# Reading a nanobody interface, swap by swap

The target is an inositol monophosphatase family protein from Lactobacillales: MNINQLDQEVKSWFPEIKALIQENTSYKTKEKRDFRDLATEIDIAVQELIEDHIEQLPGQHTIIGEETYGQTKVDPKASHLWIIDPIDGTANFVKQKENYATMVTYFSHGQAKLAYIYDIFRDELYSASLGDGVYCNGKRLEPVADLSLRDSLIGISPQHNIKRDYFYYIAENAFDIRNCGCSSLDGISVIKGQYGAFVNPGGGPWDYAPFILMAQEMGLHFSNFSNQMPDYTRPSNFIIASPACFNELEPLIQSYTDTGNYSI

The starting binder is a 119-residue nanobody: QLQLVESGGGLVQPGGSLRLSCEASGFKSPFGFNYWYRQAPGKQRELVAFIFTRSFINYADSVKGRFTISRDNAKNTVYLQMNSLRPEDTAIYYCAKYDVVDLELEQYWGKGTPVTVSS

A model of the two together, with the target as the first chain:
């Protein structure tokens, strides 16, 4: 199966995820469902669906997901490596009923080849293939303006245990700050040119893996806070930014002394 | 051509059991939603059960605890084990499945298999 065939296969999984959500979250029935329990069931179901599809593919495939992280050692240079987050933004699913997403990233021999972020509520599939740019529902994204920090919205993922206050520094120097409560969709806002950067002090591989490819395809910056590519099989802090925003934010994020070892 | 074929229906006494099968052919995969519906004479078609994955299954209240849906992905076949059957379970049972066409869902139906529960 070549990359184009694999891309078409993966794209066919998302309508099934949409159906799962639509059939089981309709408030039109006025059923009093506990959305916390439903979120857990859907999270498991989406993960099982994706795993089942991957298992039918030819060759041996390795999967890293939030539920299975840390159970086995993973070779980052495996022939077929998948990093998945079945539902990113679970709190938003429970409390807001929007701004939650499925994330899938495919690596071959240590190189990101395909990336997907599916905004489930909005039915918007963001996809990238190596060397082919980034698309939303089949429409290629336009080039992103390289705005300064002062002229940019800056996405910030809050972090409880940080003694330093990156939030206040960025708030004083950016046009404004943002956080939608879903790392994948805050990161997509950078990919779309709506934010100048998204700064996340820590996340698992599933929180950042798609942006390794998507940022590259849009000519944007992606790295950990030390300006290195993270080991995408382990947790890391990360930044996605325009070149100009990265240059202005780099001194701040390099002063960060946390080891990047977060519980998931 | 996409096809769903039900089997296993028949006549059974109250308290008996039947196992319905729905074999899918021509679908790209066995995954995603599979449904069982039923339609009694003079009534509207109603959902009996669905399976999305082994961990995401739902039943109509009227059949909970008596019916079990399952799926054999290798055989592309969905089952409905019906136990403790009652006369009100008498209906034509239909299976249904979505397929993805141009990134949209289309729902397909079997022709149905009749089930009669009577003494």
């Amino acid at each position: 199966m070549n990359i184009n065939q694999l891309d078409q296969e993966v794209k066919s999984w998302f309508p099934e995820i949409k159906a799962l959500i639509q059939e089981n979250t309709s408030y039109k029935t006025k059923e009093k469902r506990d959305f916390r329990d439903l979120a857990t069931e859907i999270d498991i179901a989406v993960q099982e669906l994706i795993e089942d599809h991957i298992e039918q593919l030819p060759g041996q495939h390795t999967i890293i997901g939030e539920e299975t992280y840390g159970q086995t050692k993973v070779d980052p240079k495996a022939s077929h490596l998948w990093i998945i987050d079945p539902i990113d933004g679970t709190a938003n699913f429970v409390k807001q009923k929007e701004n939650y997403a499925t994330m899938v990233t495919y690596f071959s021999h240590g190189q990101a080849k395909l990336a997907y972020i599916y905004d489930i509520f909005r039915d918007e599939l963001y996809s990238a293939s190596l060397g082919d740019g980034v698309y939303c529902n089949g429409k290629r994204l336009e080039p992103v303006a390289d705005l300064s920090l002062r002229d940019s919205l800056i996405g910030i993922s809050p972090q409880h245990n940080i003694k330093r206050d990156y939030f206040y520094y960025i708030a004083e120097n950016a046009f404004d700050i943002r956080n939608c409560g879903c790392s994948s969709l805050d990161g997509i806002s950078v990919i779309k040119g709506q934010y100048g950067a998204f700064v996340n002090p820590g996340g698992g591989p599933w929180d950042y893996a798609p942006f390794i490819l998507m940022a590259q395809e849009m000519g944007l910056h992606f790295s950990n806070f030390s300006n290195q590519m993270p080991d995408y099989t382990r947790p890391s802090n990360f930044i996605i930014a325009s070149p100009a925003c990265f240059n202005e934010l780099e001194p701040l994020i390099q002063s960060y002394t946390d080891t990047g070892n977060y519980s998931i | 051509q996409l096809q769903l074929v039900e089997s296993g229906g028949g006549l059974v006494q109250p308290g008996g059991s039947l196992r319905l099968s729905c074999e899918a052919s021509g679908f790209k995969s066995p995954f995603g939603f599979n449904y069982w519906y039923r339609q009694a004479p003079g009534k509207q078609r109603e959902l009996v059960a669905f399976i999305f994955t082994r961990s995401f299954i739902n039943y109509a209240d009227s059949v909970k605890g008596r019916f079990t849906i399952s799926r054999d992905n290798a055989k592309n076949t969905v089952y409905l084990q019906m136990n403790s059957l009652r006369p009100e379970d008498t209906a034509i049972y239909y299976c249904a499945k979505y397929d993805v066409v141009d990134l949209e869902l289309e729902q397909y139906w079997g022709k149905g298999t009749p089930v009669t529960v009577s003494s």

The site is helical, with target residues P15, A19, L20, A45 and L49 offering nonpolar surface among acids such as E16, E23, E48 and D52. All three binder loops, CDR1 to CDR3, reach it. Numbering is sequential along each chain and follows no antibody scheme.

Every structure and binding verdict here is computed, not measured. Each mutant is compared with the parent sequence, the best design so far.

## 1. R54N

Does R54N weaken or strengthen the binder's predicted grip?

Result: It weakens it greatly, and the parent sequence stays. In CDR2, R54 lies against target E48 and forms a salt bridge with it. With the shorter, neutral asparagine, the binder cannot be placed reliably, which suggests that arginine's reach and charge help anchor the loop.

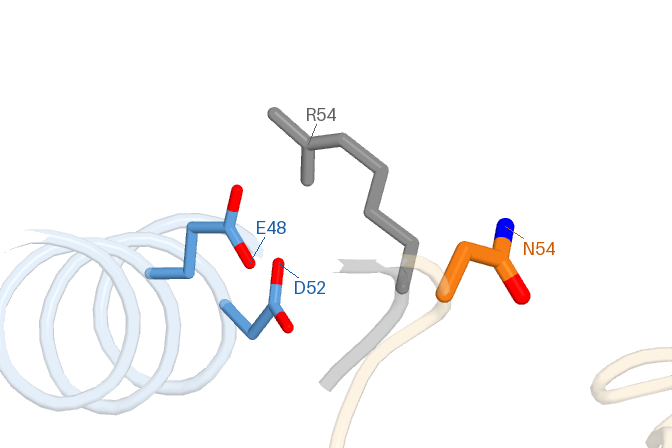
R54N is shown near target E48 and D52, with the old side chain gray, the new one orange and target residues blue. The close-ups each come from a single predicted structure, whose polar contacts are dashed; some don't hold up in repeat predictions, and the text doesn't count them.

## 2. T53R/F56Y/L103Q

Is T53R/F56Y/L103Q positive, negative or null for predicted affinity?

Result: Strongly negative, most likely, so it is dropped. In the parent sequence, T53 sits among target A45, E48 and L49, hydrogen-bonding to E48. Binder F56 meets target L20, N24, E41 and A45, and binder L103 meets target K11. The mutant has no dependable placement. Arginine may crowd threonine's niche, but no swap can be blamed individually.

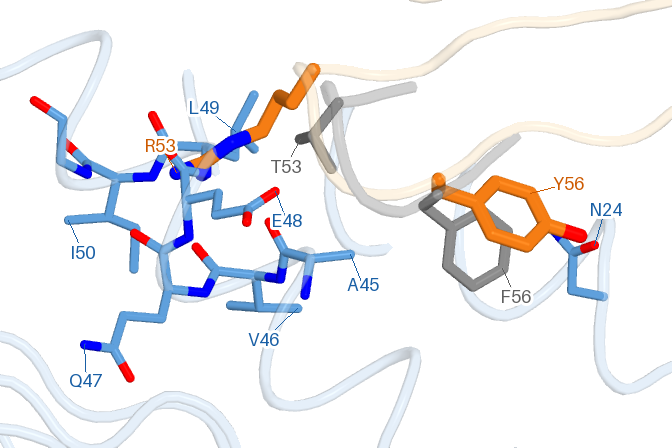
T53R and F56Y are overlaid on the earlier pose, near target N24, A45, E48 and L49.

## 3. F56Y

What consequence does F56Y alone have for binding?

Result: Predicted binding becomes stronger, and the swap is carried forward. The CDR2 ring keeps target L20, E41 and A45, though it loses N24 in this model. A hydroxyl may suit these partly polar surroundings, but no new hydrogen bond explains the gain.

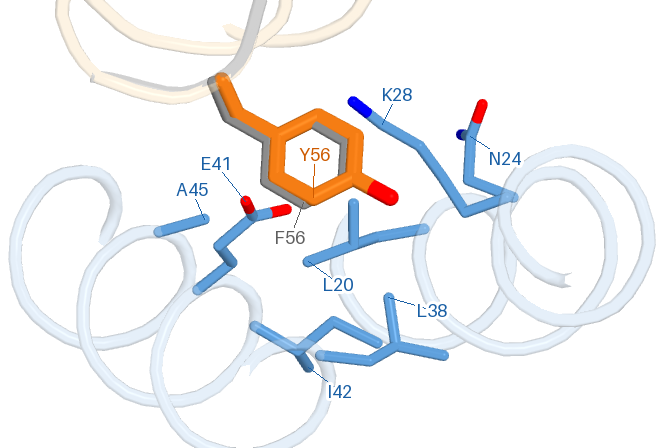
F56Y is shown among target L20, N24, E41 and A45.

## 4. N58G

Is binding preserved, improved or reduced following N58G?

Result: Sharply reduced in the prediction, so the parent sequence stays. In CDR2, N58 rests against target Y27, whereas glycine makes no lasting contact. Elsewhere, binder L103 gains target S12. Lost packing or a looser backbone could contribute, though the contacts hardly explain so large a drop.

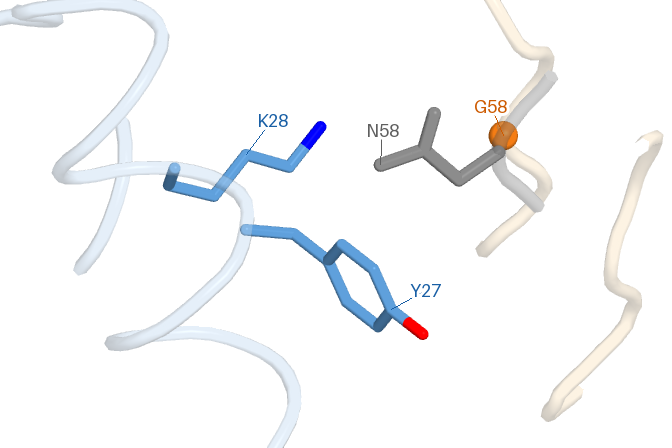
N58G is shown beside target Y27 and K28.

## 5. S29Y/N58G/Y98K

Does S29Y/N58G/Y98K make this a better binder?

Result: Yes, it is predicted to, and all three swaps enter the parent sequence. In CDR1, S29 only brushes the target, while Y29 hydrogen-bonds to target E9 and lies against H53 and Q56. In CDR3, Y98 has no consistent partner, while K98 forms a salt bridge with target E23. Binder G58 just grazes target Y27.

Binder F33, V100 and L105 also gain target E16, while binder F52 loses target E16, L20 and A45. Since N58G alone is harmful, the other two swaps together appear to outweigh or remove its cost.

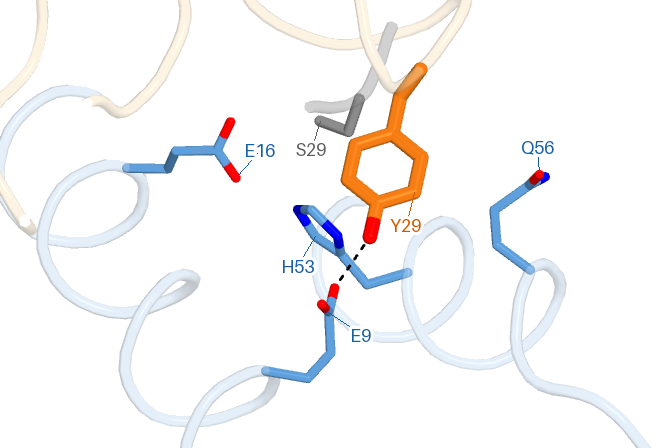
S29Y is shown with target E9, E16, H53 and Q56.

## 6. K98D

Up, down or flat: where does K98D send predicted binding?

Result: Far down, so K98 stays. Aspartate replaces the salt bridge partner of target E23 with a like charge, and no trustworthy pose emerges. The likely cause is attraction turned into repulsion.

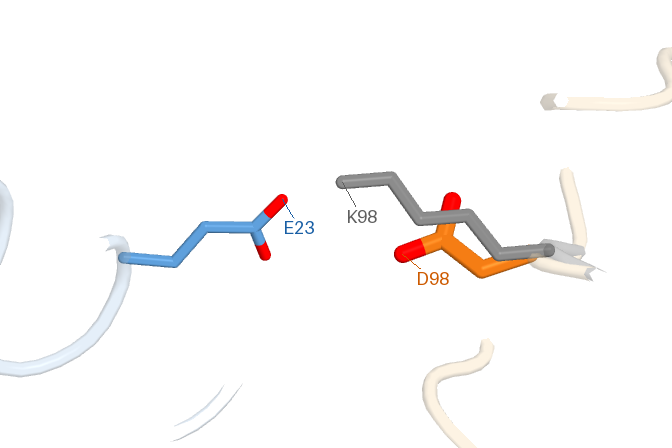
K98D is overlaid on the earlier pose beside target E23.

## 7. Y29S/K98Y/V100T

Does Y29S/K98Y/V100T tighten or loosen the modelled grip?

Result: It loosens it, and the mutant is set aside. Binder position 29 gives up its hydrogen bond to target E9 and most of its packing, and position 98 its salt bridge to target E23. In CDR3, V100 touches target P15 and E16, whereas T100 touches S12 and hydrogen-bonds to its backbone. Other contacts shift, with binder F52 regaining target E16 and L20. The gains apparently fail to cover the losses, although each swap's share is unknown.

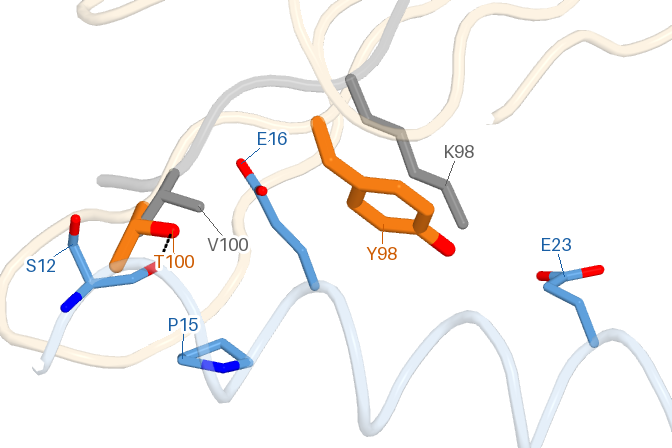
V100T and K98Y are shown with target S12, P15, E16 and E23.

## 8. F31Y/F50L/S55D

How would you rate F31Y/F50L/S55D for predicted affinity: positive, negative or null?

Result: Very negative, most likely, and nothing is kept. In the parent sequence, F31 in CDR1 covers target D52, H53 and Q56. In CDR2, F50 meets target Y27 and S55 hydrogen-bonds to target E48. The mutant's position is too uncertain to read contacts from. Aspartate beside E48 is a plausible culprit, but either ring change could also matter.

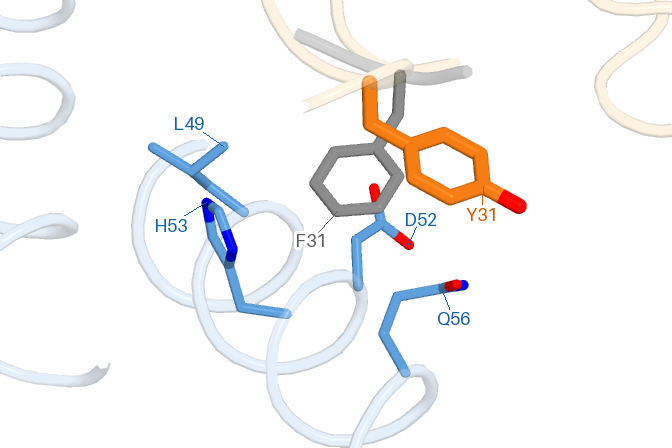
F31Y is overlaid on the earlier pose near target L49, D52, H53 and Q56.

## 9. F52E

What does F52E do to binding?

Result: Computed binding becomes much weaker, so the parent sequence stands. In CDR2, F52 only skims target E23. With glutamate, the binder adopts a different pose, in which this residue lightly touches target I44 and E48. An acid is probably unwelcome between nonpolar surface and the target's own acids.

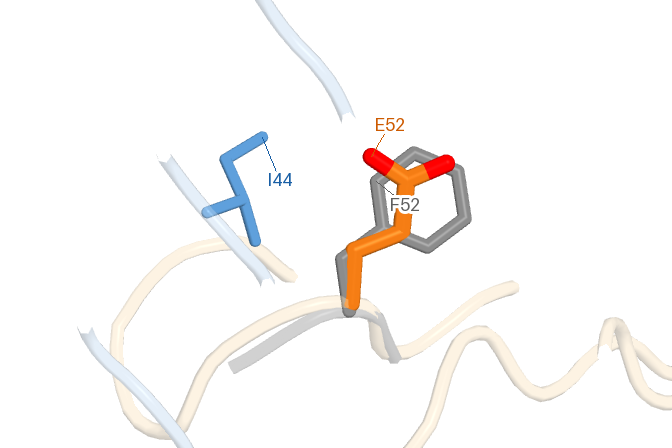
F52E is shown near target I44, with the old binder overlaid on the new pose.

## 10. Y29R/F33P/R54K

After Y29R/F33P/R54K, is predicted binding preserved, improved or reduced?

Result: Reduced, and the swaps are discarded. Binder R29 keeps target H53 but trades E9 and Q56 for a salt bridge with E16. In CDR1, P33 keeps target E16 but loses phenylalanine's contacts with A19 and L20. Binder K54 still touches target E48, yet lacks the salt bridges that R54 now makes to E48, E51 and D52.

Binder F50 and F52 gain some packing, while T53 and V100 lose some. Lysine seems an imperfect substitute for arginine, but its effect is not isolated.

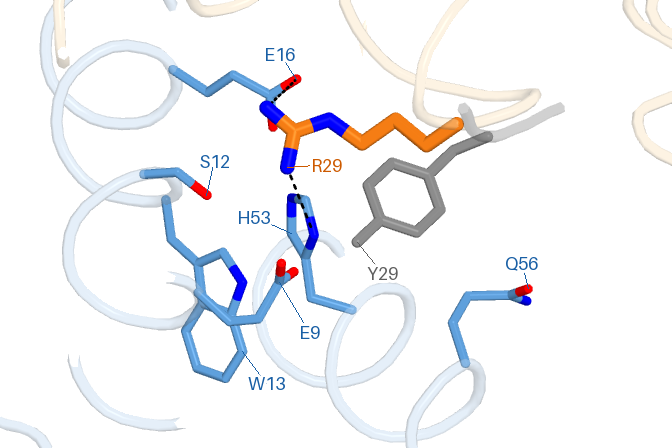
Y29R is shown with target E9, E16, H53 and Q56.

## 11. F50I

Is the binder any better with F50I?

Result: No, it is predicted to be about the same, and F50 stays. Both side chains lean on target Y27, suggesting that this contact can use nonpolar bulk with or without a ring.

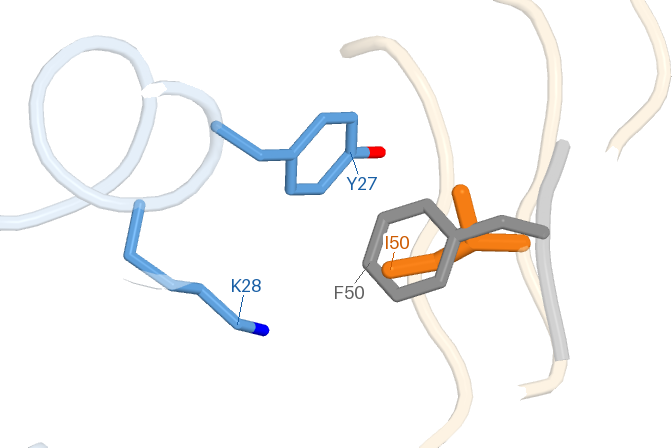
F50I is shown beside target Y27 and K28.

## 12. Y59N

Is expected binding up, down or flat with Y59N?

Result: Essentially flat, so Y59 remains. This CDR2 position hydrogen-bonds to target Y27 through its own backbone, before and after, which probably explains why the side chain matters little. Binder F52 gains target L20 without evident benefit.

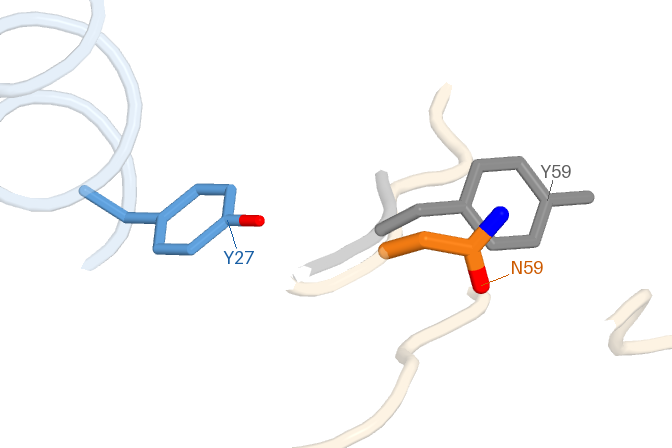
Y59N is shown beside target Y27.

## 13. F52I

Does F52I weaken or strengthen the computed hold on the target?

Result: It strengthens it, and the swap joins the parent sequence. Where F52 merely grazes target E23, I52 settles against target L20. A compact, branched hydrocarbon plausibly fits that leucine better than a broad ring or an acid does.

Other shifts may contribute. Binder Y56 gains target I42, the backbone of binder I57 hydrogen-bonds to target K28, and binder L103 meets target K11, although binder R54 loses its bridge to target D52.

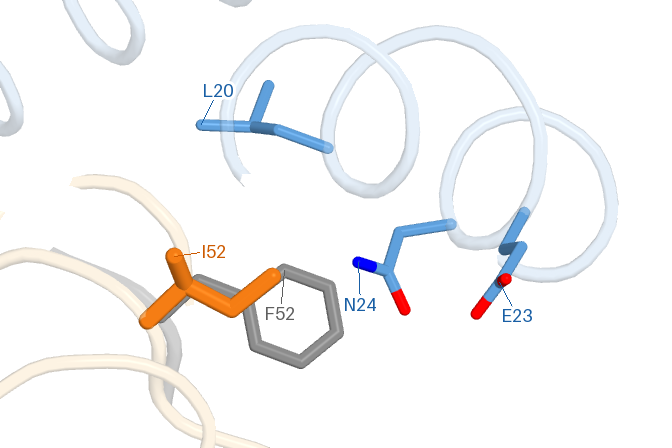
F52I is shown with target L20, E23 and N24.

## 14. S55K

Would you call S55K positive, negative or null for predicted affinity?

Result: Negative, most likely, so S55 stays. Lysine keeps the backbone hydrogen bond to target E48 and lies against that residue, but serine's side-chain hydrogen bond disappears and no salt bridge replaces it. A well-placed hydroxyl seems worth more here than an opposite charge.

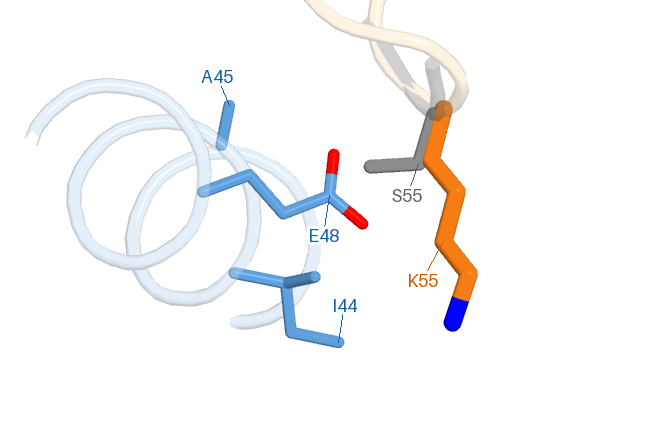
S55K is shown with target I44, A45 and E48.

## 15. Y56G

What happens to binding with Y56G?

Result: Modelled binding becomes weaker, and Y56 is retained. The tyrosine now spans target L20, N24, K28, E41, I42 and A45, while glycine makes only glancing contact with N24, A45 and E48. Binder T53 also loses target A45, and binder D61 comes close to the like-charged target E31. Losing the ring's broad surface is the simplest explanation.

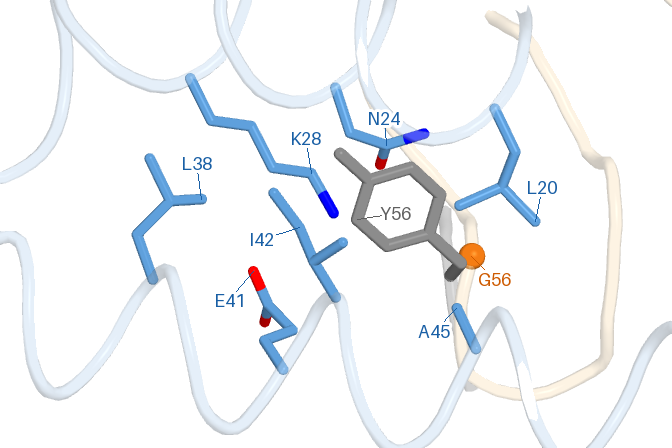
Y56G is shown among target L20, N24, K28, E41, I42 and A45.

## What this target wants

The best design comes from mutant 13, carries S29Y/F52I/F56Y/N58G/Y98K, and is predicted to bind far better than the start, with a confidently modelled interface.

Its sequence is: QLQLVESGGGLVQPGGSLRLSCEASGFKYPFGFNYWYRQAPGKQRELVAFIITRSYIGYADSVKGRFTISRDNAKNTVYLQMNSLRPEDTAIYYCAKKDVVDLELEQYWGKGTPVTVSS

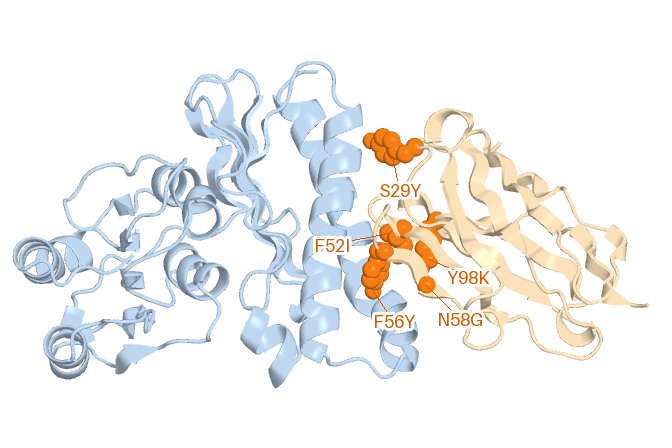
The final complex is shown with the target pale blue, the binder pale orange and side chains that differ from the start as orange spheres.

The predictions favor well-placed partners for the target's acids. These are arginine at binder position 54 for target E48 and E51, the small hydroxyls of binder T53 and S55 for E48, and lysine at binder position 98 for target E23. Binder Y29 reaches target E9, though its support, like that for T53, comes only from combined swaps.

They also favor nonpolar packing around target L20 and A45, with a compact hydrophobe at binder position 52 and tyrosine at 56. Binder F31, F33 and V100 extend the packing but are never tested alone. Binder position 50 tolerates isoleucine and 59 tolerates asparagine, while G58 is carried along with no demonstrated benefit of its own.

The predictions disfavor acids at binder positions 52 and 98, asparagine at 54, lysine at 55, glycine at 56, and N58G by itself. Even on this acidic site, positive charge appears to help only where it can reach a partner.